Mapping a nanobody's CDR3 against a RelE/ParE family toxin

Target, a Brevundimonas type II toxin-antitoxin system RelE/ParE family toxin: MAVLIVVAQTAAFTAQARAEGMTEAEITTAINIIAANPTGGVSLGGGLYKVRVPREGSGKSGGYRVVTLYVSDNAPVVLLAVLSKSNAANFTPRALAAMKDVAKTLKSGMRP

Starting nanobody (VHH): QVQLVESGGGLVQAGGSLRLSCAASGNIFRNFTMGWYRQTPGSQRELVATIEFRDGRPAGNTNYVDSVKGRFTISGDNAKNTVYLQMSSLKPEDTAVYYCNLKEKDTDEGTYYFYWGQGTQVTVSS

Modelled complex:
């Protein structure tokens, strides 16, 4: 039997990706990176990870920061948020707190 | 309910060749991507090569990581959901567990389903 990893997107992620001008190819690249290594980003605690994703045409200094929720292979990896480096700063403390609240809710519906 | 059966791994001398195979079965969408990733202990799983399938057949779209271009060739079987990785000019750096992957997208929900095989060891001795 094959091991299954499901990757899902929140409405917030989809809206942010659109606002950032993230192409379908870039979204696909992000999802492939995340599915291959669900714990491969920088841990933010509570099952949250920040994953760097290449931005086409931006060279080494460009890119996206994607926040994911990963608890176990028994639940979907959930894309929660995205911000491009060109919009600078890291996620604000308020945005990060909001993502942690969403993660808590999602985890309560997940299997360990 | 997707099954992936990998074969073809083993021990080979540097400069040698191996052919990996992966057959997929079960309830599979008509359009999907198959490929190979590899992983060494202490490292993240990395993409090696992919090939797209349309209507259950190889569509010809391939992608390779730079380190294997010109040495590895991915191909598909026209009659079956099977992918091959022909590996030539093997180097000790190619030593890894090679995982077959099948990826499907649910276009209605934007959800991606990644199926991973159990892996097959490739060891390249110097």
């Amino acid at each position: 039997m094959a091991v299954l990893i499901v990757v899902a997107q929140t409405a917030a992620f989809t809206a942010q990706a659109r606002a950032e001008g993230m192409t379908e190819a870039e979204i696909t690249t992000a999802i492939n990176i995340i599915a291959a290594n669900p714990t491969g980003g920088v841990s933010l605690g509570g099952g949250l990870y920040k994953v760097r994703v290449p931005r086409e045409g931006s060279g080494k200094s460009g890119g996206y920061r994607v926040v994911t929720l990963y608890v176990s292979d028994n639940a979907p990896v959930v894309l929660l948020a995205v911000l491009s480096k060109s919009n600078a700063a890291n996620f604000t403390p308020r945005a990060l707190a909001a993502m942690k609240d969403v993660a808590k809710t999602l985890k309560s519906g997940m299997r360990p | 309910q997707v099954q992936l059966v990998e074969s073809g791994g083993g021990l080979v001398q540097a400069g040698g060749s191996l052919r990996l195979s992966c057959a997929a079965s079960g309830n599979i969408f008509r359009n999907f991507t198959m490929g190979w990733y590899r992983q060494t202990p202490g490292s993240q799983r990395e993409l090696v090569a992919t090939i797209e399938f349309r209507d259950g057949r190889p569509a010809g779209n391939t992608n390779y990581v730079d380190s294997v271009k010109g040495r590895f060739t991915i191909s598909g079987d026209n009659a079956k959901n099977t992918v091959y990785l022909q590996m030539s000019s093997l180097k000790p750096e190619d030593t890894a567990v090679y995982y077959c992957n099948l990826k499907e997208k649910d276009t209605d929900e934007g959800t991606y389903y990644f199926y991973w095989g159990q892996g097959t060891q490739v060891t390249v001795s110097s």

The site combined the target's N-terminal strand (V3 to A8) with a neighboring helix carrying I31, N32, A35 and A36. Binder Y112 and F114 in CDR3, and framework W116, paired their backbones with target V7, I5 and V3, while their side chains met the helix. Binder Y37, Q44 and R45 contacted the helix end and following loop. Numbering is sequential along each chain, not an antibody scheme, and all substitutions are in the binder.

Every structure and binding effect here came from computer modelling, not from measurement. Each mutant was built on, and compared with, the current lead, initially the starting nanobody.

The first mutant, Y112A+Y113F+F114L+Y115K, replaced an aromatic run that covered the target's strand and helix residues I31, N32 and A35. It was computed to be strongly unfavorable. No reliable pose emerged, possibly because so much packing surface went at once.

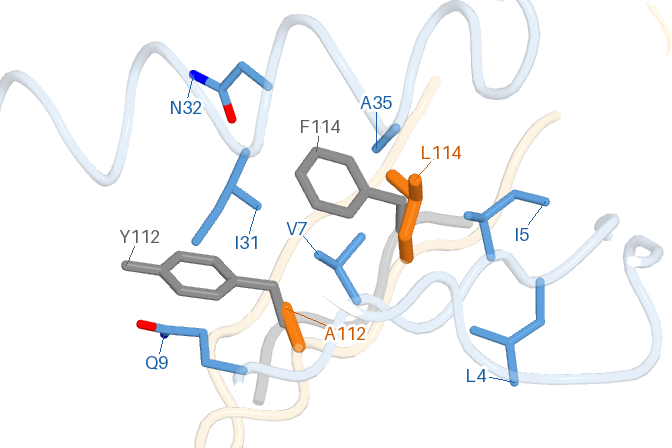
F114L and Y112A overlaid on the earlier pose near target I5, V7 and I31, with old side chains gray, new ones orange and target residues blue. Throughout, dashed lines are the polar contacts of just the one model drawn; the text goes by what most predictions agree on, which may be fewer bonds.

K103P+G110D+Y112H+Y113M changed residues that hydrogen-bonded to target N32, Q9 and V7 and, at 113, rested on target L4 and V6. This too was computed to be very unfavorable, with no dependable placement. Proline and the loss of glycine could both have constrained the loop.

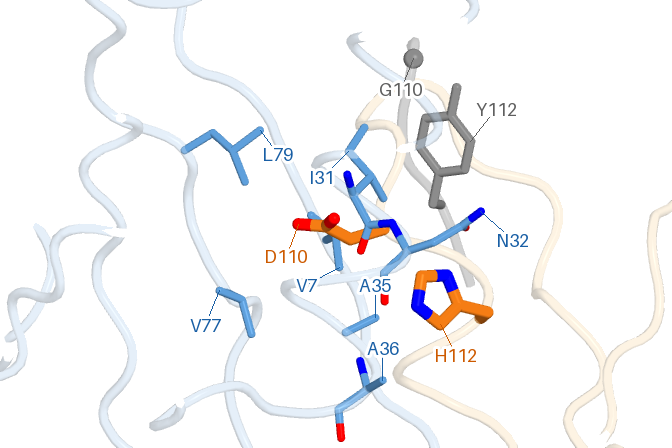
Y112H and G110D overlaid on the earlier pose, with target V7, I31 and N32.

F114I altered the ring lying among target I5, V7, I31, N32 and A35. The computed effect was unfavorable. Isoleucine kept the backbone bond and most packing but lost target N32, suggesting that a branched chain filled this space less well.

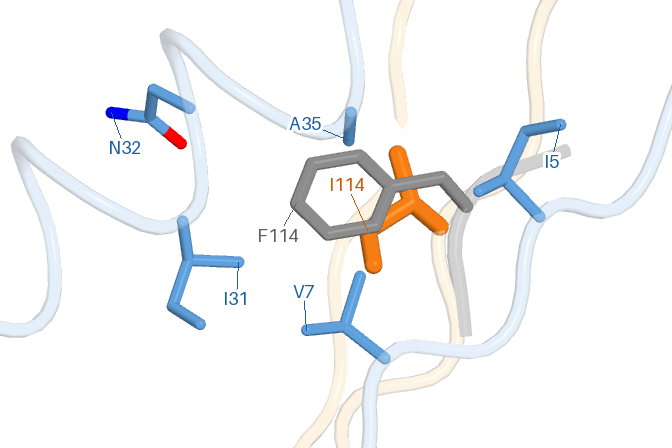
F114I with target I5, V7, I31, N32 and A35.

Y112H+Y113L+F114H exchanged the rings touching target L4 to V7 and the helix. It was computed to be heavily unfavorable. The model could not place it with confidence, so no contacts explained the loss.

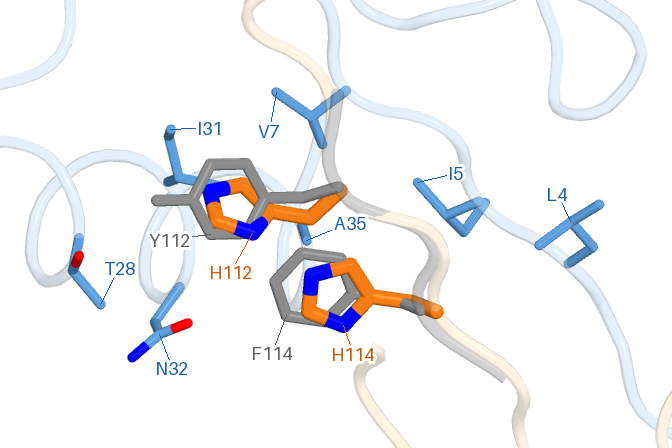
F114H and Y112H overlaid on the earlier pose, with target I5, V7, I31 and N32.

Y112P replaced a residue that paired with target V7 and leaned on I31. The prediction was sharply unfavorable, without a trustworthy pose. Proline has no backbone NH and fits strands poorly, so it probably disrupted the pairing.

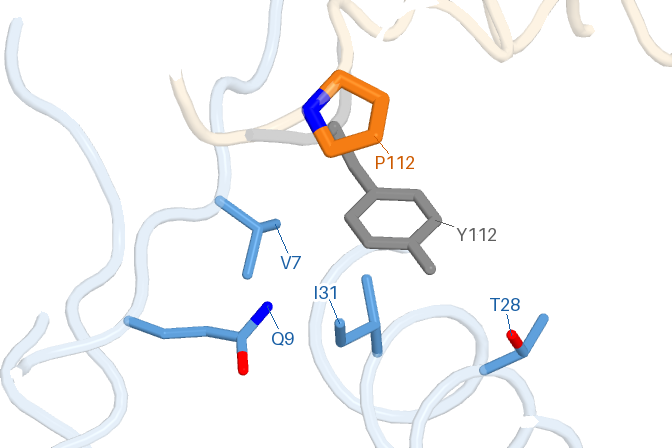
Y112P overlaid on the earlier pose, with target V7 and I31.

Y112W+Y113R+F114M+Y115M again rewrote the aromatic run along the target's strand and helix. It was computed to be highly unfavorable and yielded no convincing complex. Keeping large side chains was apparently not enough.

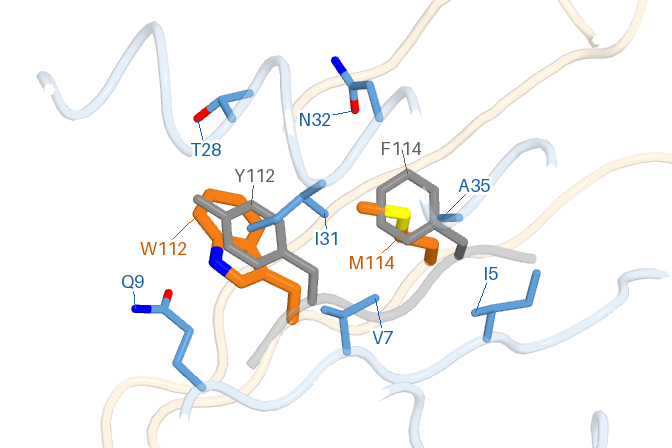
F114M and Y112W with target I5, V7, I31 and A35.

D108V changed a loop residue with no persistent target contact. It was computed to be favorable and became the current lead. Valine made no steady contact either, but binder G110 now bonded to the backbone of target Q9. The benefit may have been indirect, through loop shape or removal of a negative charge.

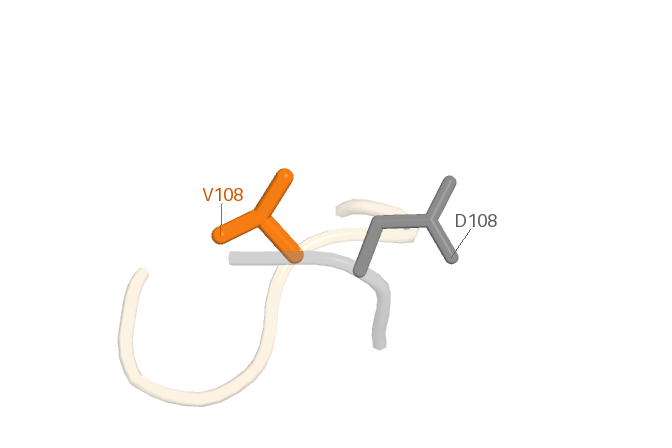
D108V, with no target residue close enough to draw.

G110K+Y113R+F114L involved that bond to target Q9, the packing on L4 and V6, and the ring between strand and helix. The computed result was unfavorable. The backbone bonds survived, but R113 lost target V6 and L114 lost packing on I5, V7 and N32. Binder T111 settled onto target V6 and A8, seemingly too little compensation.

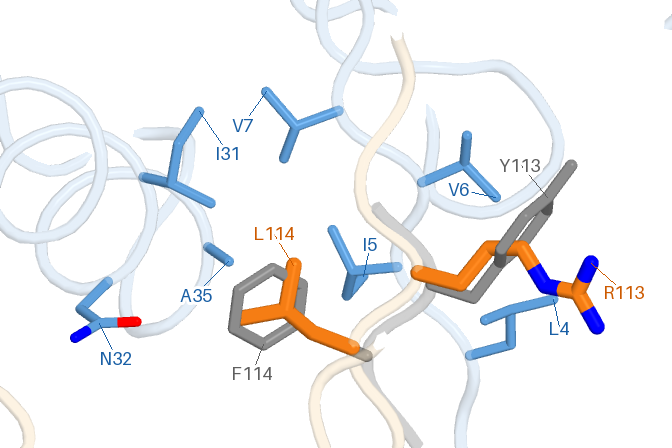
F114L and Y113R with target L4, I5, V6, V7 and I31.

F114H alone swapped the ring contacting target I5, V7 and the helix. It was computed to be strongly unfavorable. Histidine hydrogen-bonded to target N32 but stopped packing on I5, V7 and I31, and binder G110 lost its backbone-to-backbone link with target Q9. In this setting, the polar bond apparently did not repay the lost hydrophobic contact.

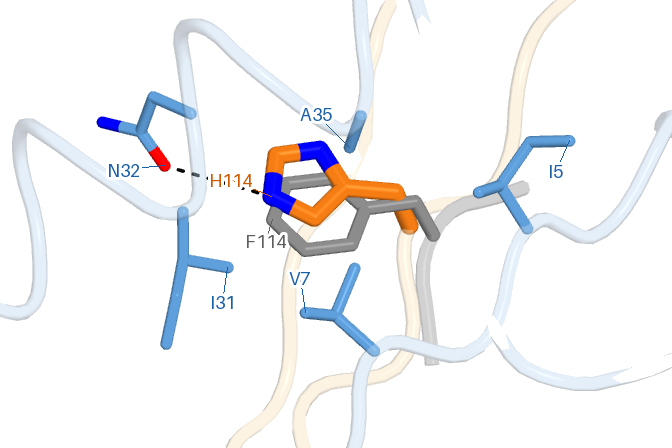
F114H with target I5, V7, I31, N32 and A35.

G110D+Y112V+F114I changed the residues paired with target Q9, V7 and I5. The outcome was computed to be very unfavorable, with no credible pose. F114I had already hurt by itself, and shrinking 112 may have compounded that.

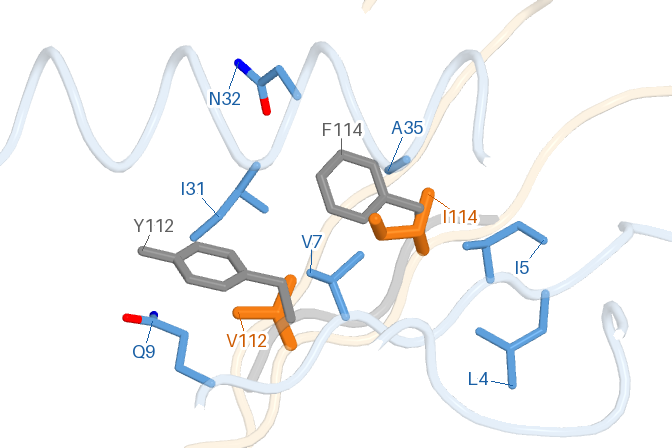
F114I and Y112V overlaid on the earlier pose, with target I5, V7 and I31.

G110Y+T111W+Y112L+F114V covered those positions plus T111, which only grazed target V6 to A8. Again the computed effect was severely unfavorable and the placement uncertain. Added bulk at 110 and 111 did not appear to make up for losing the neighboring rings.

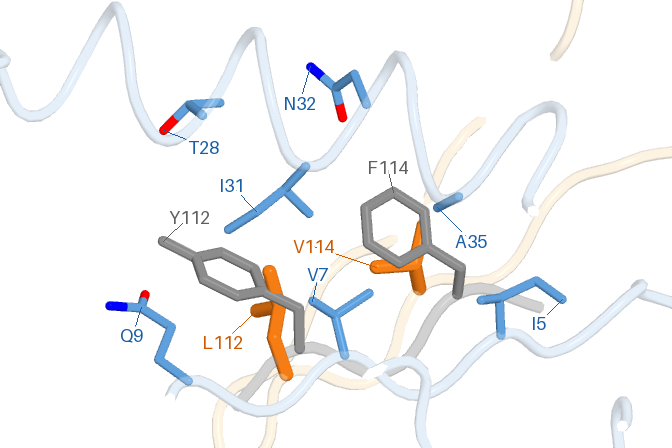
F114V and Y112L with target I5, V7, Q9 and I31.

T111M lengthened the side chain that brushed target V6 to A8. It was computed to be unfavorable. Methionine did pack against target V6, so the contacts offered no explanation.

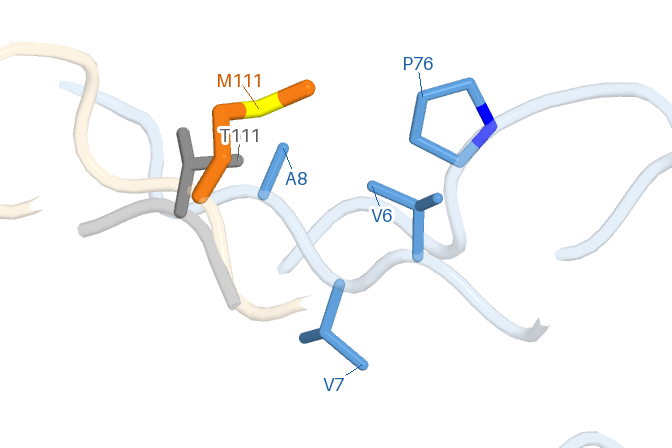
T111M with target V6, V7, A8 and P76.

K103H replaced the lysine hydrogen-bonded to target N32. Its computed effect was strongly unfavorable. Histidine kept a bond to N32, while binder G110 lost its backbone-to-backbone link with target Q9, a change that seemed too small to account for the drop.

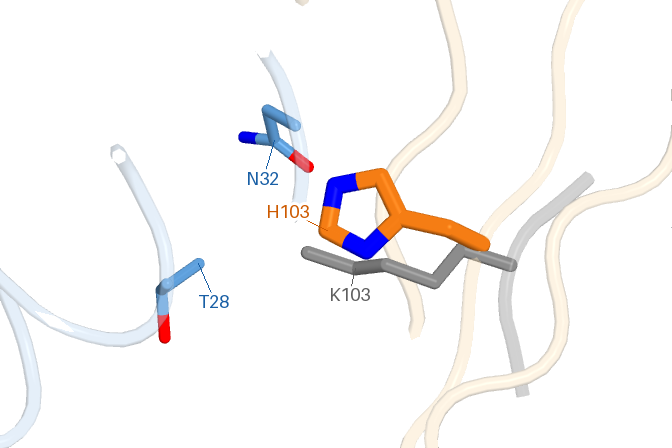
K103H with target T28 and N32.

T111R+Y112H+Y113L+F114H altered the stretch running along target L4 to A8 and facing the helix. It was computed to be favorable and took over as the current lead. R111 and L113 packed on target V6, H112 and H114 kept the strand pairing, and H114 touched target I31, N32 and A35. Binder K103 traded its bond to target N32 for packing, and G110 lost its bond to target Q9.

The same substitutions at 112 to 114 had fared badly without D108V and T111R, so context evidently mattered. Arginine may have contributed, but it was never tested alone, and methionine had also reached target V6 without benefit.

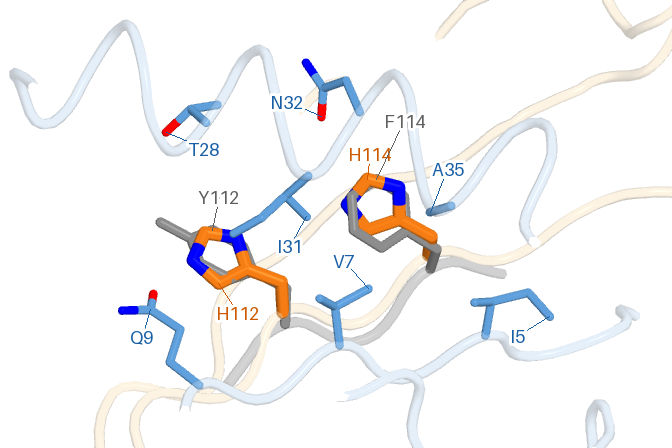
F114H and Y112H with target I5, V7, I31, N32 and A35.

R111T+H114Q+Y115H changed residues resting on target V6, on the helix, and on A2 and L4, respectively. It was computed to be very unfavorable, and no reliable pose remained. Losing the arginine, the ring at 114, or both could have been responsible.

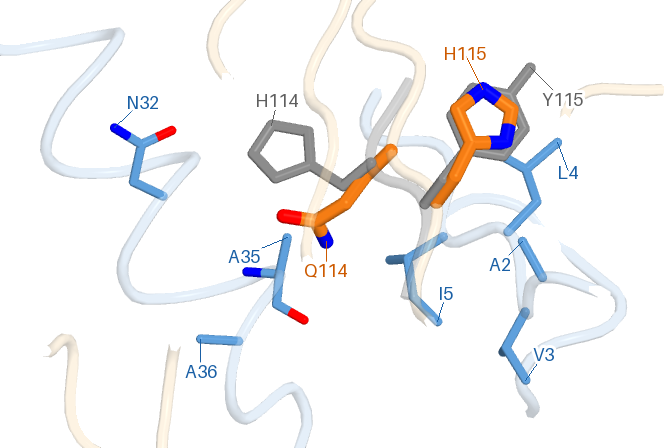
H114Q and Y115H overlaid on the earlier pose, with target A2, L4, N32 and A35.

K103H+E104Q+E109T replaced the lysine lying against target N32 and two glutamates without steady contacts. The combination was computed to be favorable and became the current lead. H103 only skimmed target T28 and N32, and Q104 and T109 stayed out of steady contact. Binder H114 gave up packing on target I31 but hydrogen-bonded to N32, and W116 gained target A35. Since K103H alone had hurt an earlier lead, its effect probably depended on the changed neighbors or the removed acids.

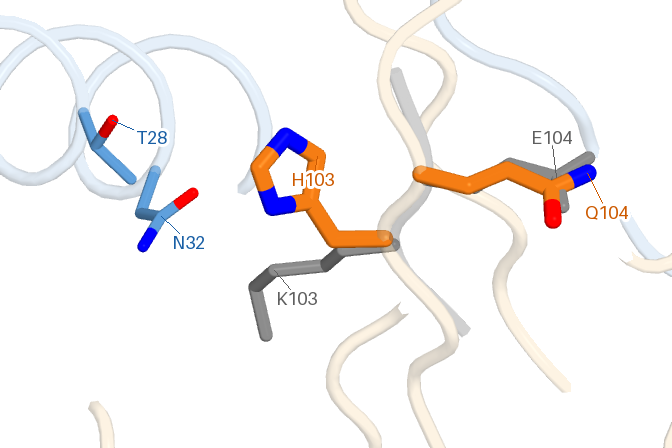
K103H and E104Q with target T28 and N32.

Y115F removed the hydroxyl from a ring packed on target A2 and L4. It was computed to be essentially neutral, and the current lead stayed. Phenylalanine kept both contacts, so the hydroxyl seemed dispensable.

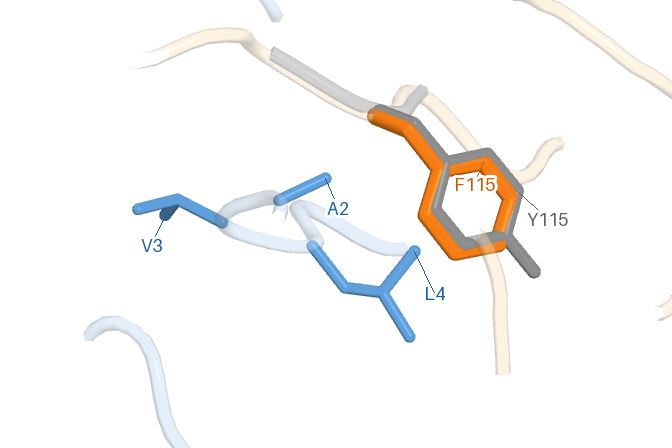
Y115F with target A2, V3 and L4.

K105V+L113P+Y115P changed a lysine that grazed target E24 and the residues packed on V6, A2 and L4. The computed effect was heavily unfavorable, with no secure placement. Two prolines likely distorted the pairing strand.

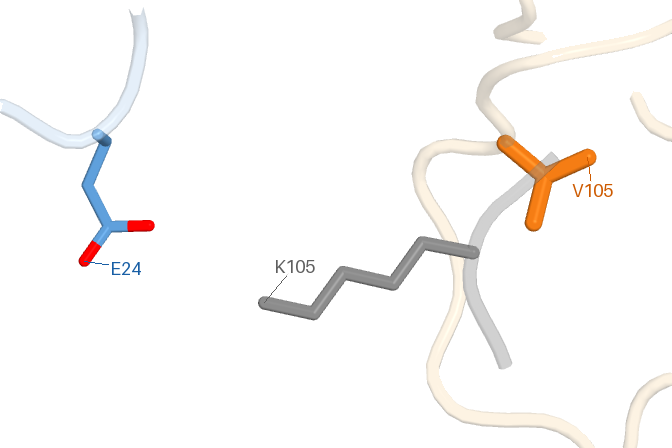
K105V overlaid on the earlier pose, with target E24.

Y115H put a smaller, more polar ring where tyrosine touched target A2 and L4. It was computed to make little difference and was not carried forward. Histidine retained only target L4, suggesting that this side chain's contact with A2 mattered little.

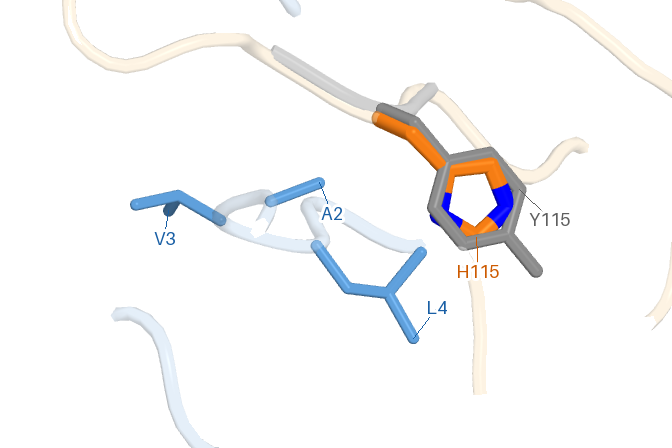
Y115H with target A2, V3 and L4.

The best design carried K103H+E104Q+D108V+E109T+T111R+Y112H+Y113L+F114H. It had a confidently modelled interface and was computed to be far more favorable than the start.

Final sequence: QVQLVESGGGLVQAGGSLRLSCAASGNIFRNFTMGWYRQTPGSQRELVATIEFRDGRPAGNTNYVDSVKGRFTISGDNAKNTVYLQMSSLKPEDTAVYYCNLHQKDTVTGRHLHYWGQGTQVTVSS

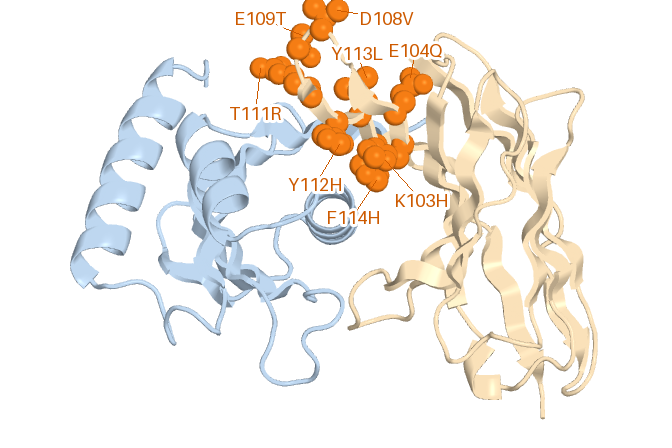
The final complex, with the target pale blue, the binder pale orange and side chains differing from the start as orange spheres.

For this target, the predictions favored an intact binder strand, with 112, 114 and 116 pairing to target V7, I5 and V3. Every mutant with proline in that stretch fared badly. Rings suited 112 and 114, facing target I31, N32 and A35: either tyrosine and phenylalanine, or histidines when accompanied by V108, R111 and L113. No mutant with an aliphatic residue at 114 improved. On the strand's other face, the best design covered target V6 with R111 and L113, while 115 accepted tyrosine, phenylalanine or histidine against target L4. Framework Y37, Q44, R45 and W116 held target A35 to G40 but were never varied.

The predictions also favored fewer acidic residues in CDR3, although only D108V was tested alone. They argued against installing H103 or H114 in isolation, and against assuming that an extra contact is a gain.